The target is a bacterial anti-sigma factor antagonist.

Target sequence: MKVELIDHDGVIVVSPSGEIDMYSSPELRKQLLSLIKKKTSPIIVALRDVSYIDSSGIATFVEALKRMMPYKGKLKITEIPESIMKIFNFSKLDKVFEMYETIDDAIKS

Starting nanobody, numbered sequentially rather than by an antibody scheme: QVQLQESGGGLVQPGGSLRLSCAASGSSISNGILGWYRQPPGKQREWVATIAPYGFTIYADSVKGRFAISRDNAKNTVYLQMNDLKPEDTAVYYCNAVVGMGASWGQGTQVTVSS

Predicted structure:
Amino acid sequence: MKVELIDHDGVIVVSPSGEIDMYSSPELRKQLLSLIKKKTSPIIVALRDVSYIDSSGIATFVEALKRMMPYKGKLKITEIPESIMKIFNFSKLDKVFEMYETIDDAIKS
Amino acid sequence: QVQLQESGGGLVQPGGSLRLSCAASGSSISNGILGWYRQPPGKQREWVATIAPYGFTIYADSVKGRFAISRDNAKNTVYLQMNDLKPEDTAVYYCNAVVGMGASWGQGTQVTVSS
């Protein structure tokens, strides 16, 4: 699993690729915590190239959201493949996260 | 595979309280996404509450403010505290766990709210 940080019109987009699970999520976590230490907001996560995520991978995003609350930071998730969106919907985490279809939609909100 | 067993259901008067428990075995629930669902008589199963890792909780509007979901990872157990119970809360209550790749369901516990 690789994590790429992209500057999109002055907004940081975190773009992981491959599988996000217990073994691979530490690198994603490291990148998110680094941005949180700088009080980055918004942080946009693009899942376009993510093929798989399990409950351990989802926990990484939940931790990030919780750590951003003290500075009222915004975590936004975008470009969610349909198979992965089903996992968020089944667990009702679509009610927790701000989700958008495109990076541009996430930036405008 | 995680196996789930609910307990704590029963008959209670309107305005009363019950605490449901869901004991998990086979796998740790520490990184799991856990929930409670209910099936009222003659109706489809409906979502009640979810608890995500790090203490995030979400509730259906019909129970918000009256029900509280919690977890004890050391006991591998999920709870549903139900307060101010109403006749419309009568249902079989199911616990649900998403651990790793799959969802598991308990067999349910009956809650009946009747005067």

All structures and changes in binding described here are predicted by a computational model, not measured.

## Trial 1: A52→L

Binder A52, in CDR2, only grazes target V62 and L93. Would A52→L help or hurt the predicted interaction?

It helps a great deal, and this variant becomes the parent, the design that further mutations build on. L52 settles against target V62, L93 and V96. Leucine probably fills hydrophobic space that alanine leaves open, outweighing the loss of binder I33's contact with target L93 and binder T50's hydrogen bond to target S91.

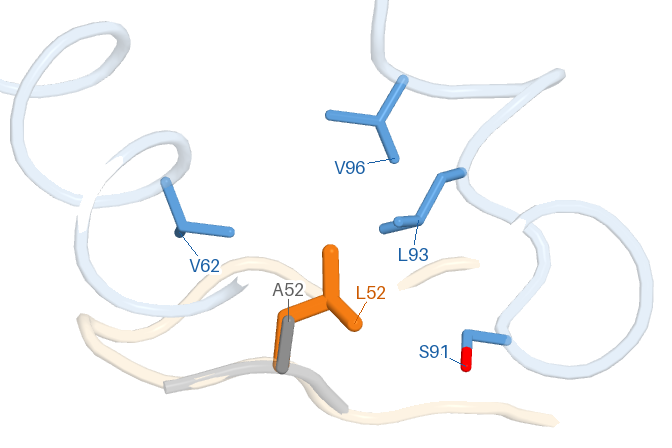
A52→L beside target V62, S91, L93 and V96, with the old side chain in gray, the new one in orange and target residues in blue. Each close-up shows one of several predicted models, with close polar atoms joined by dashes; only those that persist from model to model count as bonds in the text.

## Trial 2: A103→L

In CDR3, binder A103 just brushes target F90. How does A103→L stack up against the parent on predicted binding?

It falls behind, so the parent stays. L103 does rest against target F90, but binder N31 loses target A59 and binder I58 loses target K95. The local gain may come at the cost of fit elsewhere.

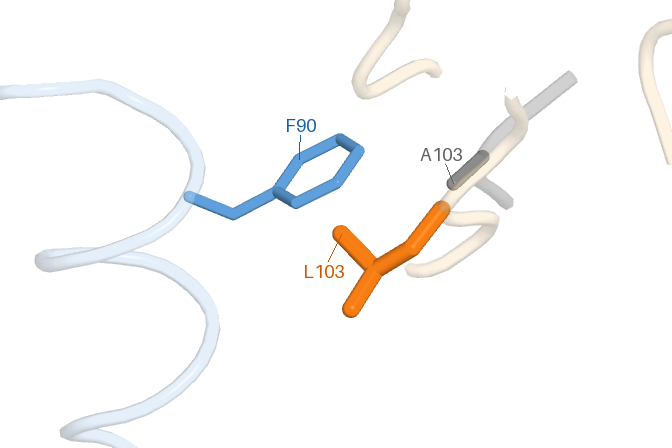
A103→L next to target F90.

## Trial 3: I58→F

The binder's I58, in CDR2, lies against target K95 and V96. Does I58→F raise, lower or preserve modelled binding?

It lowers it, and the mutation is set aside. F58 keeps target V96 but loses K95, which suggests that the ring fits this pose less well than isoleucine.

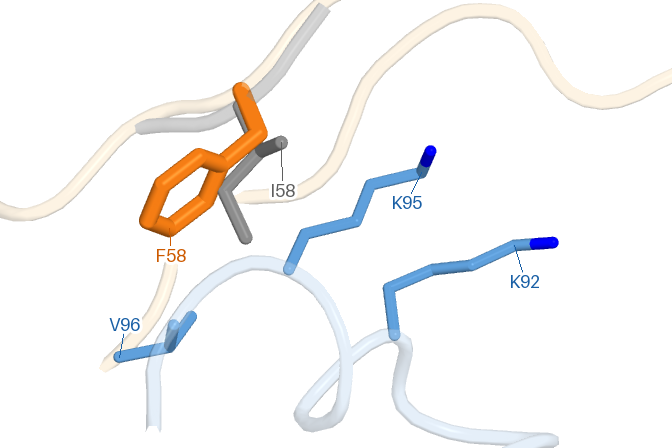
I58→F with target K92, K95 and V96.

## Trial 4: P53→S, F56→Y and A103→L

In CDR2, binder P53 touches target A59, while binder F56 spans target V62, L65, K66 and M69. Binder A103 skims target F90. With P53→S, F56→Y and A103→L together, does predicted binding drop?

No, it climbs, and all three pass into the new parent. S53 hydrogen-bonds to target S55 through both backbone and side chain, Y56 meets target V62, K66 and V96, and L103 covers target F90. Binder N31 gains a backbone-to-backbone bond with target S55, while binder L52 leaves target V62.

The nanobody seems to have shifted toward target S55, though this trial alone cannot divide the credit among the mutations.

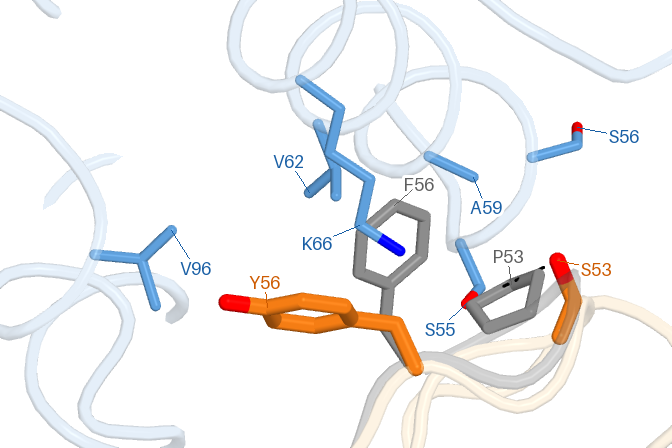
F56→Y and P53→S near target S55, A59, V62 and K66, with the old binder laid onto the new pose.

## Trial 5: L52→F

Binder L52 now rests on target I58. Is L52→F expected to help or hurt?

It hurts badly, and leucine stays. F52 reaches target V62, L93 and V96, but binder N31 loses its contact with target D54 and trades its backbone-to-backbone bond with target S55 for a different hydrogen bond. The ring may be too bulky to fit without displacing CDR1.

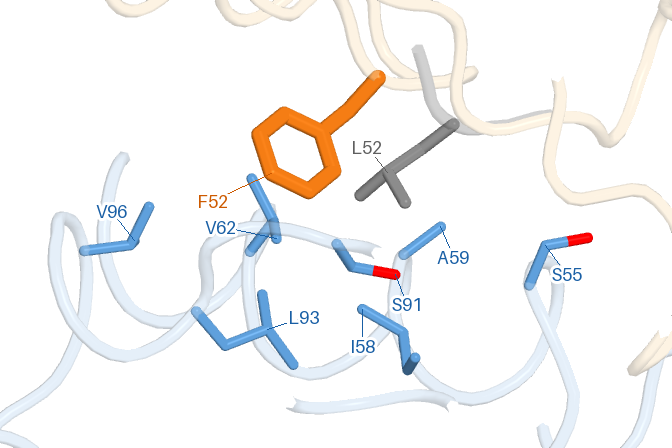
L52→F among target I58, V62, L93 and V96.

## Trial 6: L103→W

Binder L103 leans on target F90. How does L103→W compare with the parent in the model?

It lands far behind. W103 spreads across target K86, I87 and F90, while binder I58 loses target K92. Such a large ring might disturb how the nanobody sits, but the contacts don't explain the size of the drop.

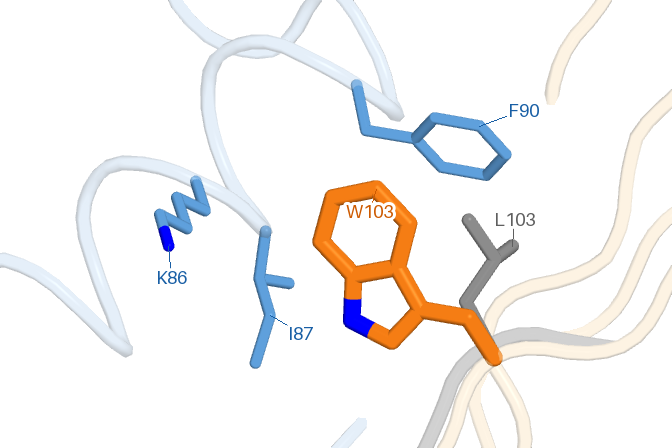
L103→W beside target K86, I87 and F90.

## Trial 7: N31→R, T50→D and Y54→N

Binder N31, in CDR1, touches target D54 and pairs backbones with target S55. In CDR2, T50 hydrogen-bonds to the backbone of target S91, and Y54 lies on target S56 and A59. Do N31→R, T50→D and Y54→N raise, lower or preserve computed binding?

They lower it sharply and are discarded. The model cannot place this variant reliably, so there are no new contacts to interpret. Burying an aspartate near the target backbone could be costly, but any of the mutations might be responsible.

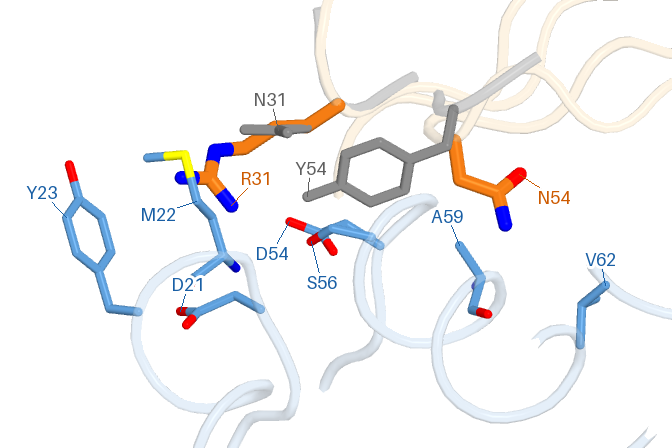
Y54→N and N31→R near target M22, D54, S56 and A59, with the variant laid onto the parent's pose.

## Trial 8: L52→I

Binder L52, the partner of target I58, is swapped for its isomer. Does predicted binding drop with L52→I?

No, it holds about steady, and the parent keeps leucine. I52 retains target I58 and adds A59. The site appears to accept a medium-sized aliphatic side chain with either branching pattern.

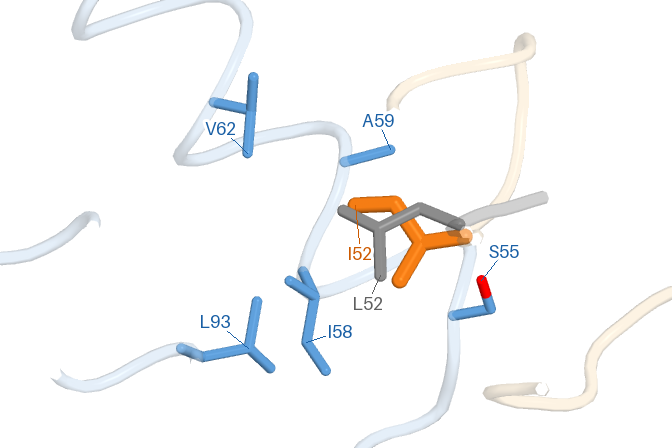
L52→I with target I58, A59, V62 and L93.

## Trial 9: L52→K

L52→K puts a positive charge where the binder meets target I58. Would that help or hurt the modelled interaction?

It hurts severely, and no dependable bound structure emerges. The likely problem is that lysine's charged tip would have to shed water among hydrophobic target side chains that offer nothing in return.

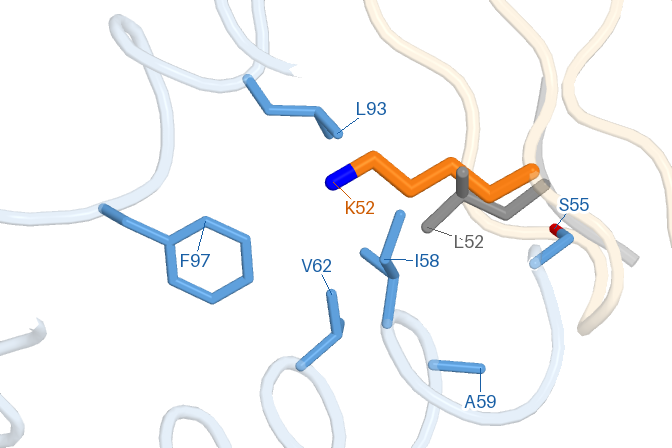
L52→K near target I58, V62, L93 and F97, with the variant laid onto the parent's pose.

## Trial 10: L103→P

Binder L103 contacts target F90 from near the end of CDR3. Where does L103→P stand against the parent on predicted binding?

Far behind it. P103 still touches target F90, and binder L52 even gains target L93, so the contacts offer no clear cause. Proline restricts the backbone and removes an amide hydrogen, which may strain the loop.

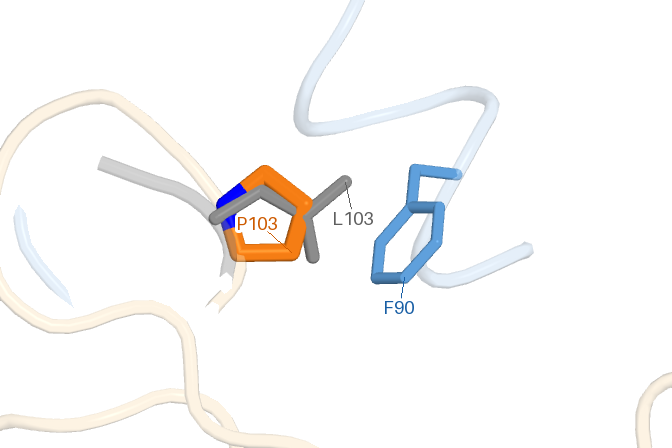
L103→P alongside target F90.

## Trial 11: M101→Y

In CDR3, binder M101 nestles among target Y52, S83, I84 and I87. Does M101→Y raise, lower or preserve expected binding?

It lowers it, and methionine remains. Of those target residues, Y101 keeps only Y52. A slim, flexible methionine can probably follow a recess that a rigid ring cannot enter.

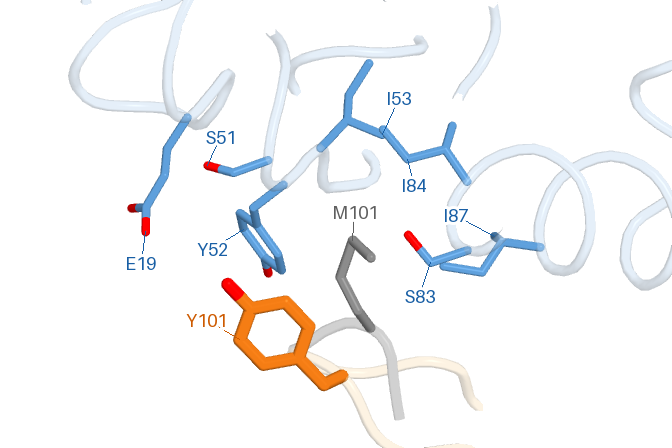
M101→Y with target Y52, S83, I84 and I87.

## Trial 12: V98→P

Binder V98, also in CDR3, sits against target I87 and F90. Does computed binding fall with V98→P?

Yes, steeply. P98 keeps target I87 but loses F90. Binder N31's backbone pairing with target S55 also goes, as does binder T50's hydrogen bond to target S91. Proline plausibly reshapes CDR3 and shifts the whole interface, at a cost that new packing by binder I33 and L52 cannot cover.

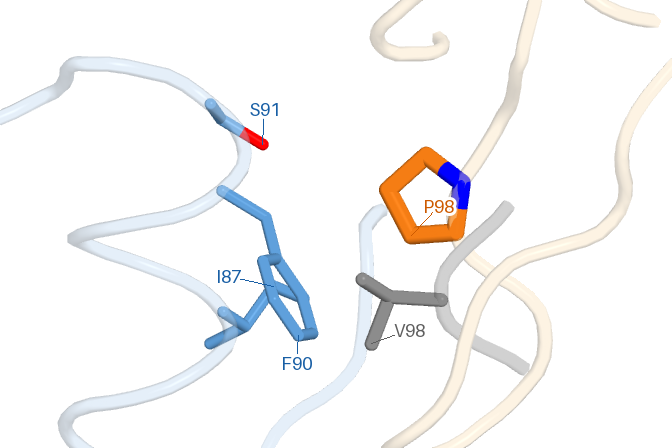
V98→P beside target I87, F90 and S91.

## Trial 13: Y54→G

Binder Y54 lies over target S56 and A59. Would removing its side chain with Y54→G help or hurt the predicted interaction?

Neither, really, and the parent is retained. G54 makes no lasting contact with the target. The tyrosine's packing apparently contributes little, or glycine's flexibility makes up for its absence.

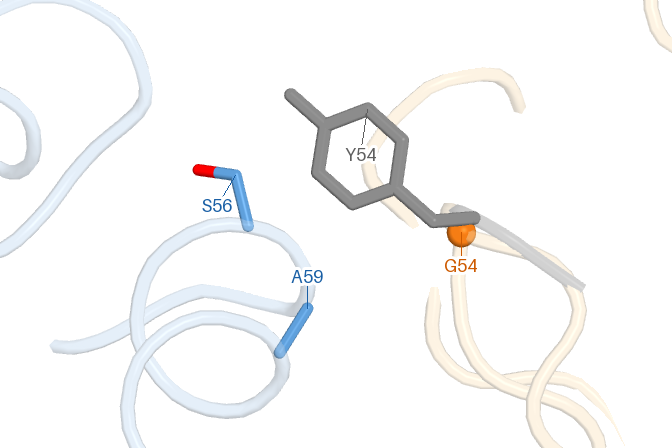
Y54→G next to target S56 and A59.

## Trial 14: N31→S

Binder N31 touches target D54 and bonds backbone to backbone with target S55. How does N31→S stack up on modelled binding?

Roughly level with the parent, which keeps asparagine. S31 makes both of the same contacts. Because the hydrogen bond belongs to the main chain, another small polar residue can presumably support it equally well.

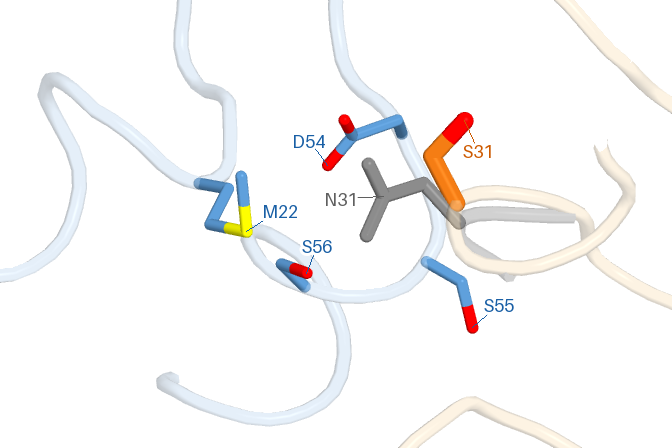
N31→S with target M22, D54, S55 and S56.

## Trial 15: S53→P

Binder S53 packs against target S55 and hydrogen-bonds to it. Does restoring the original residue with S53→P raise, lower or preserve predicted binding?

It lowers it greatly, so serine stays. P53 returns to target A59 and gives up those hydrogen bonds. Binder N31 loses its backbone pairing with target S55, and binder I33 moves from target S55 to S91.

This isolates one mutation from trial 4 and shows that serine matters in this parent. Proline has neither a hydroxyl nor a backbone NH, which probably leaves it unable to sustain the network around target S55.

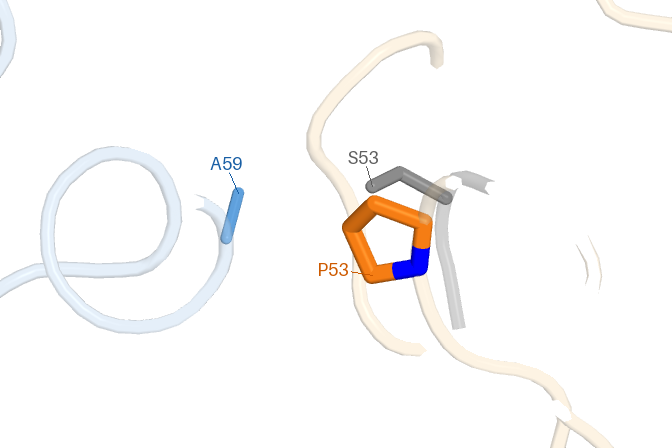
S53→P near target A59, with the old binder laid onto the new pose.

## Trial 16: T50→S, M101→L and L103→F

Binder T50 both touches and hydrogen-bonds to target S91. Binder M101 contacts target Y52, S83, I84 and I87, and binder L103 meets target F90. Is binding expected to drop with T50→S, M101→L and L103→F?

Yes, it drops, and none is kept. S50 preserves the hydrogen bond but not the packing, L101 reaches only target Y52, and F103 extends over target K86, I87 and F90. The latter two echo the unfavorable M101→Y and L103→W, though their separate effects here are unknown.

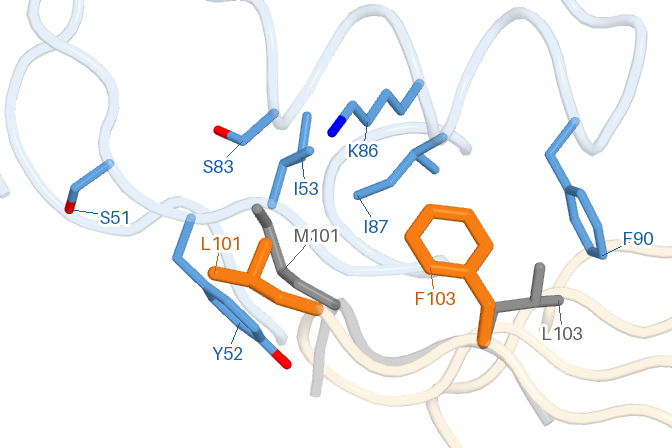
M101→L and L103→F among target Y52, S83, K86, I87 and F90.

## Trial 17: I58→F

In the current parent, binder I58 contacts target K92 and V96. Would I58→F, the mutation from trial 3, help or hurt the predicted interaction here?

It helps, and the variant becomes the parent. F58 lies against target V62 and V96. Binder Y56 exchanges target V96 for A59 and E63. At target F90, binder N96 gains a hydrogen bond to the backbone while binder Y37 loses its packing.

In trial 3 the ring reached only target V96. The shift in trial 4 probably lets it bridge two valines, so the same mutation can lose in one background and win in another.

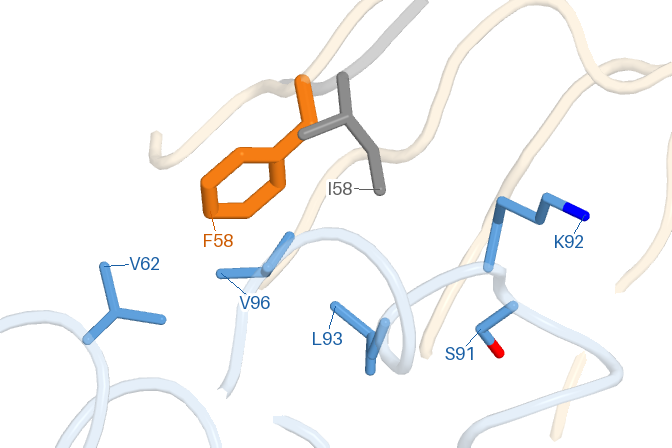
I58→F with target V62, K92, L93 and V96.

## Trial 18: Y54→G, G100→R and L103→E

Binder Y54 covers target S56 and A59. In CDR3, G100 grazes target Y52 and L103 rests on target F90. How does a variant with Y54→G, G100→R and L103→E compare on computed binding?

It trails the parent. G54 has no stable contact, R100 still hardly reaches target Y52, and E103 stays on target F90, whose hydrogen bond with binder N96 is lost. Since Y54→G was about neutral in the previous parent, suspicion falls on the new charges, neither of which finds a salt bridge to the target.

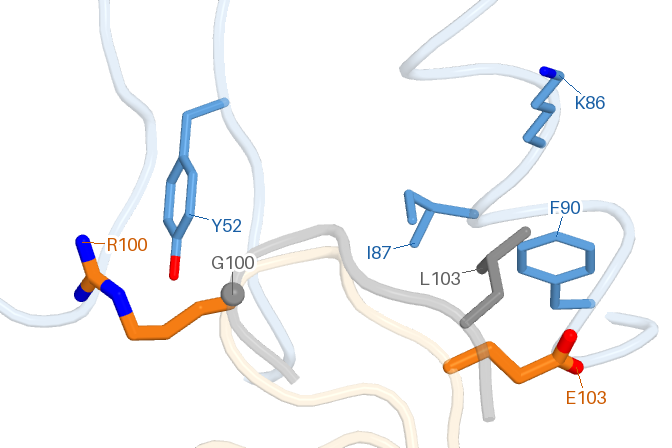
L103→E and G100→R near target Y52, K86, I87 and F90.

## Trial 19: I33→E

Binder I33, in CDR1, sits against target S55 and I58. Does I33→E raise, lower or preserve modelled binding?

It lowers it, and isoleucine stays. E33 touches the same residues, and binder S53 even adds a hydrogen bond to the backbone of target S56. The penalty probably comes from placing a charge against the target's hydrophobic I58.

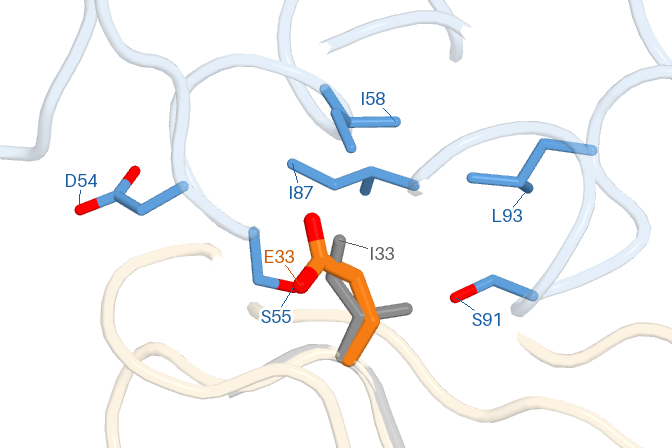
I33→E beside target S55, I58, I87 and L93.

## What this target wants from a binder

The best design comes from trial 17 and carries A52→L, P53→S, F56→Y, I58→F and A103→L. It is predicted to bind far better than the starting nanobody, with a confidently modelled interface.

Final sequence: QVQLQESGGGLVQPGGSLRLSCAASGSSISNGILGWYRQPPGKQREWVATILSYGYTFYADSVKGRFAISRDNAKNTVYLQMNDLKPEDTAVYYCNAVVGMGLSWGQGTQVTVSS

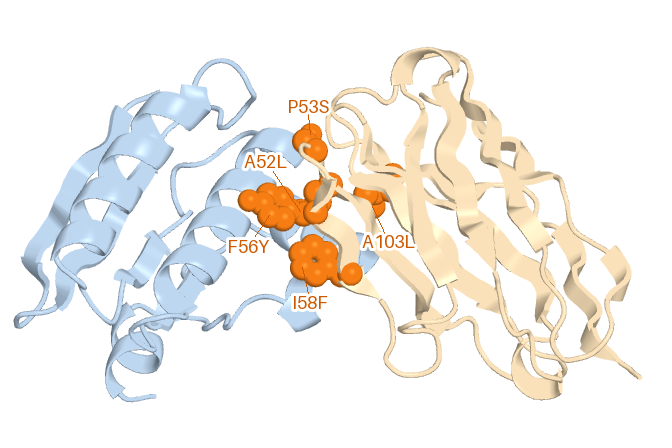
The final complex, with the target in pale blue, the binder in pale orange and side chains that differ from the start as orange spheres.

The predictions favor well-fitted hydrophobic side chains against target I58, V62, L93 and V96. Binder position 52 does best with leucine or isoleucine, and position 33 prefers isoleucine to glutamate. Phenylalanine suits binder position 58, but only in the background containing S53, Y56 and L103.

Beside that patch, they favor hydrogen bonds to target S55, supplied by binder S53 and the backbone of binder N31 and G32. The side chains at binder positions 31 and 54 seem less important, tolerating serine and glycine respectively.

Around target Y52, I87 and F90, the model prefers binder V98 and a flexible M101, with binder Y37, N96, L103 and W105 also gathered around target F90. Neither L103 nor Y56 is shown to improve on the original binder residue by itself.

The changes to avoid, by these predictions, are charges at binder positions 33 and 52, prolines at 53, 98 and 103, and bulky rings at 52, 101 and 103, even where they add contacts.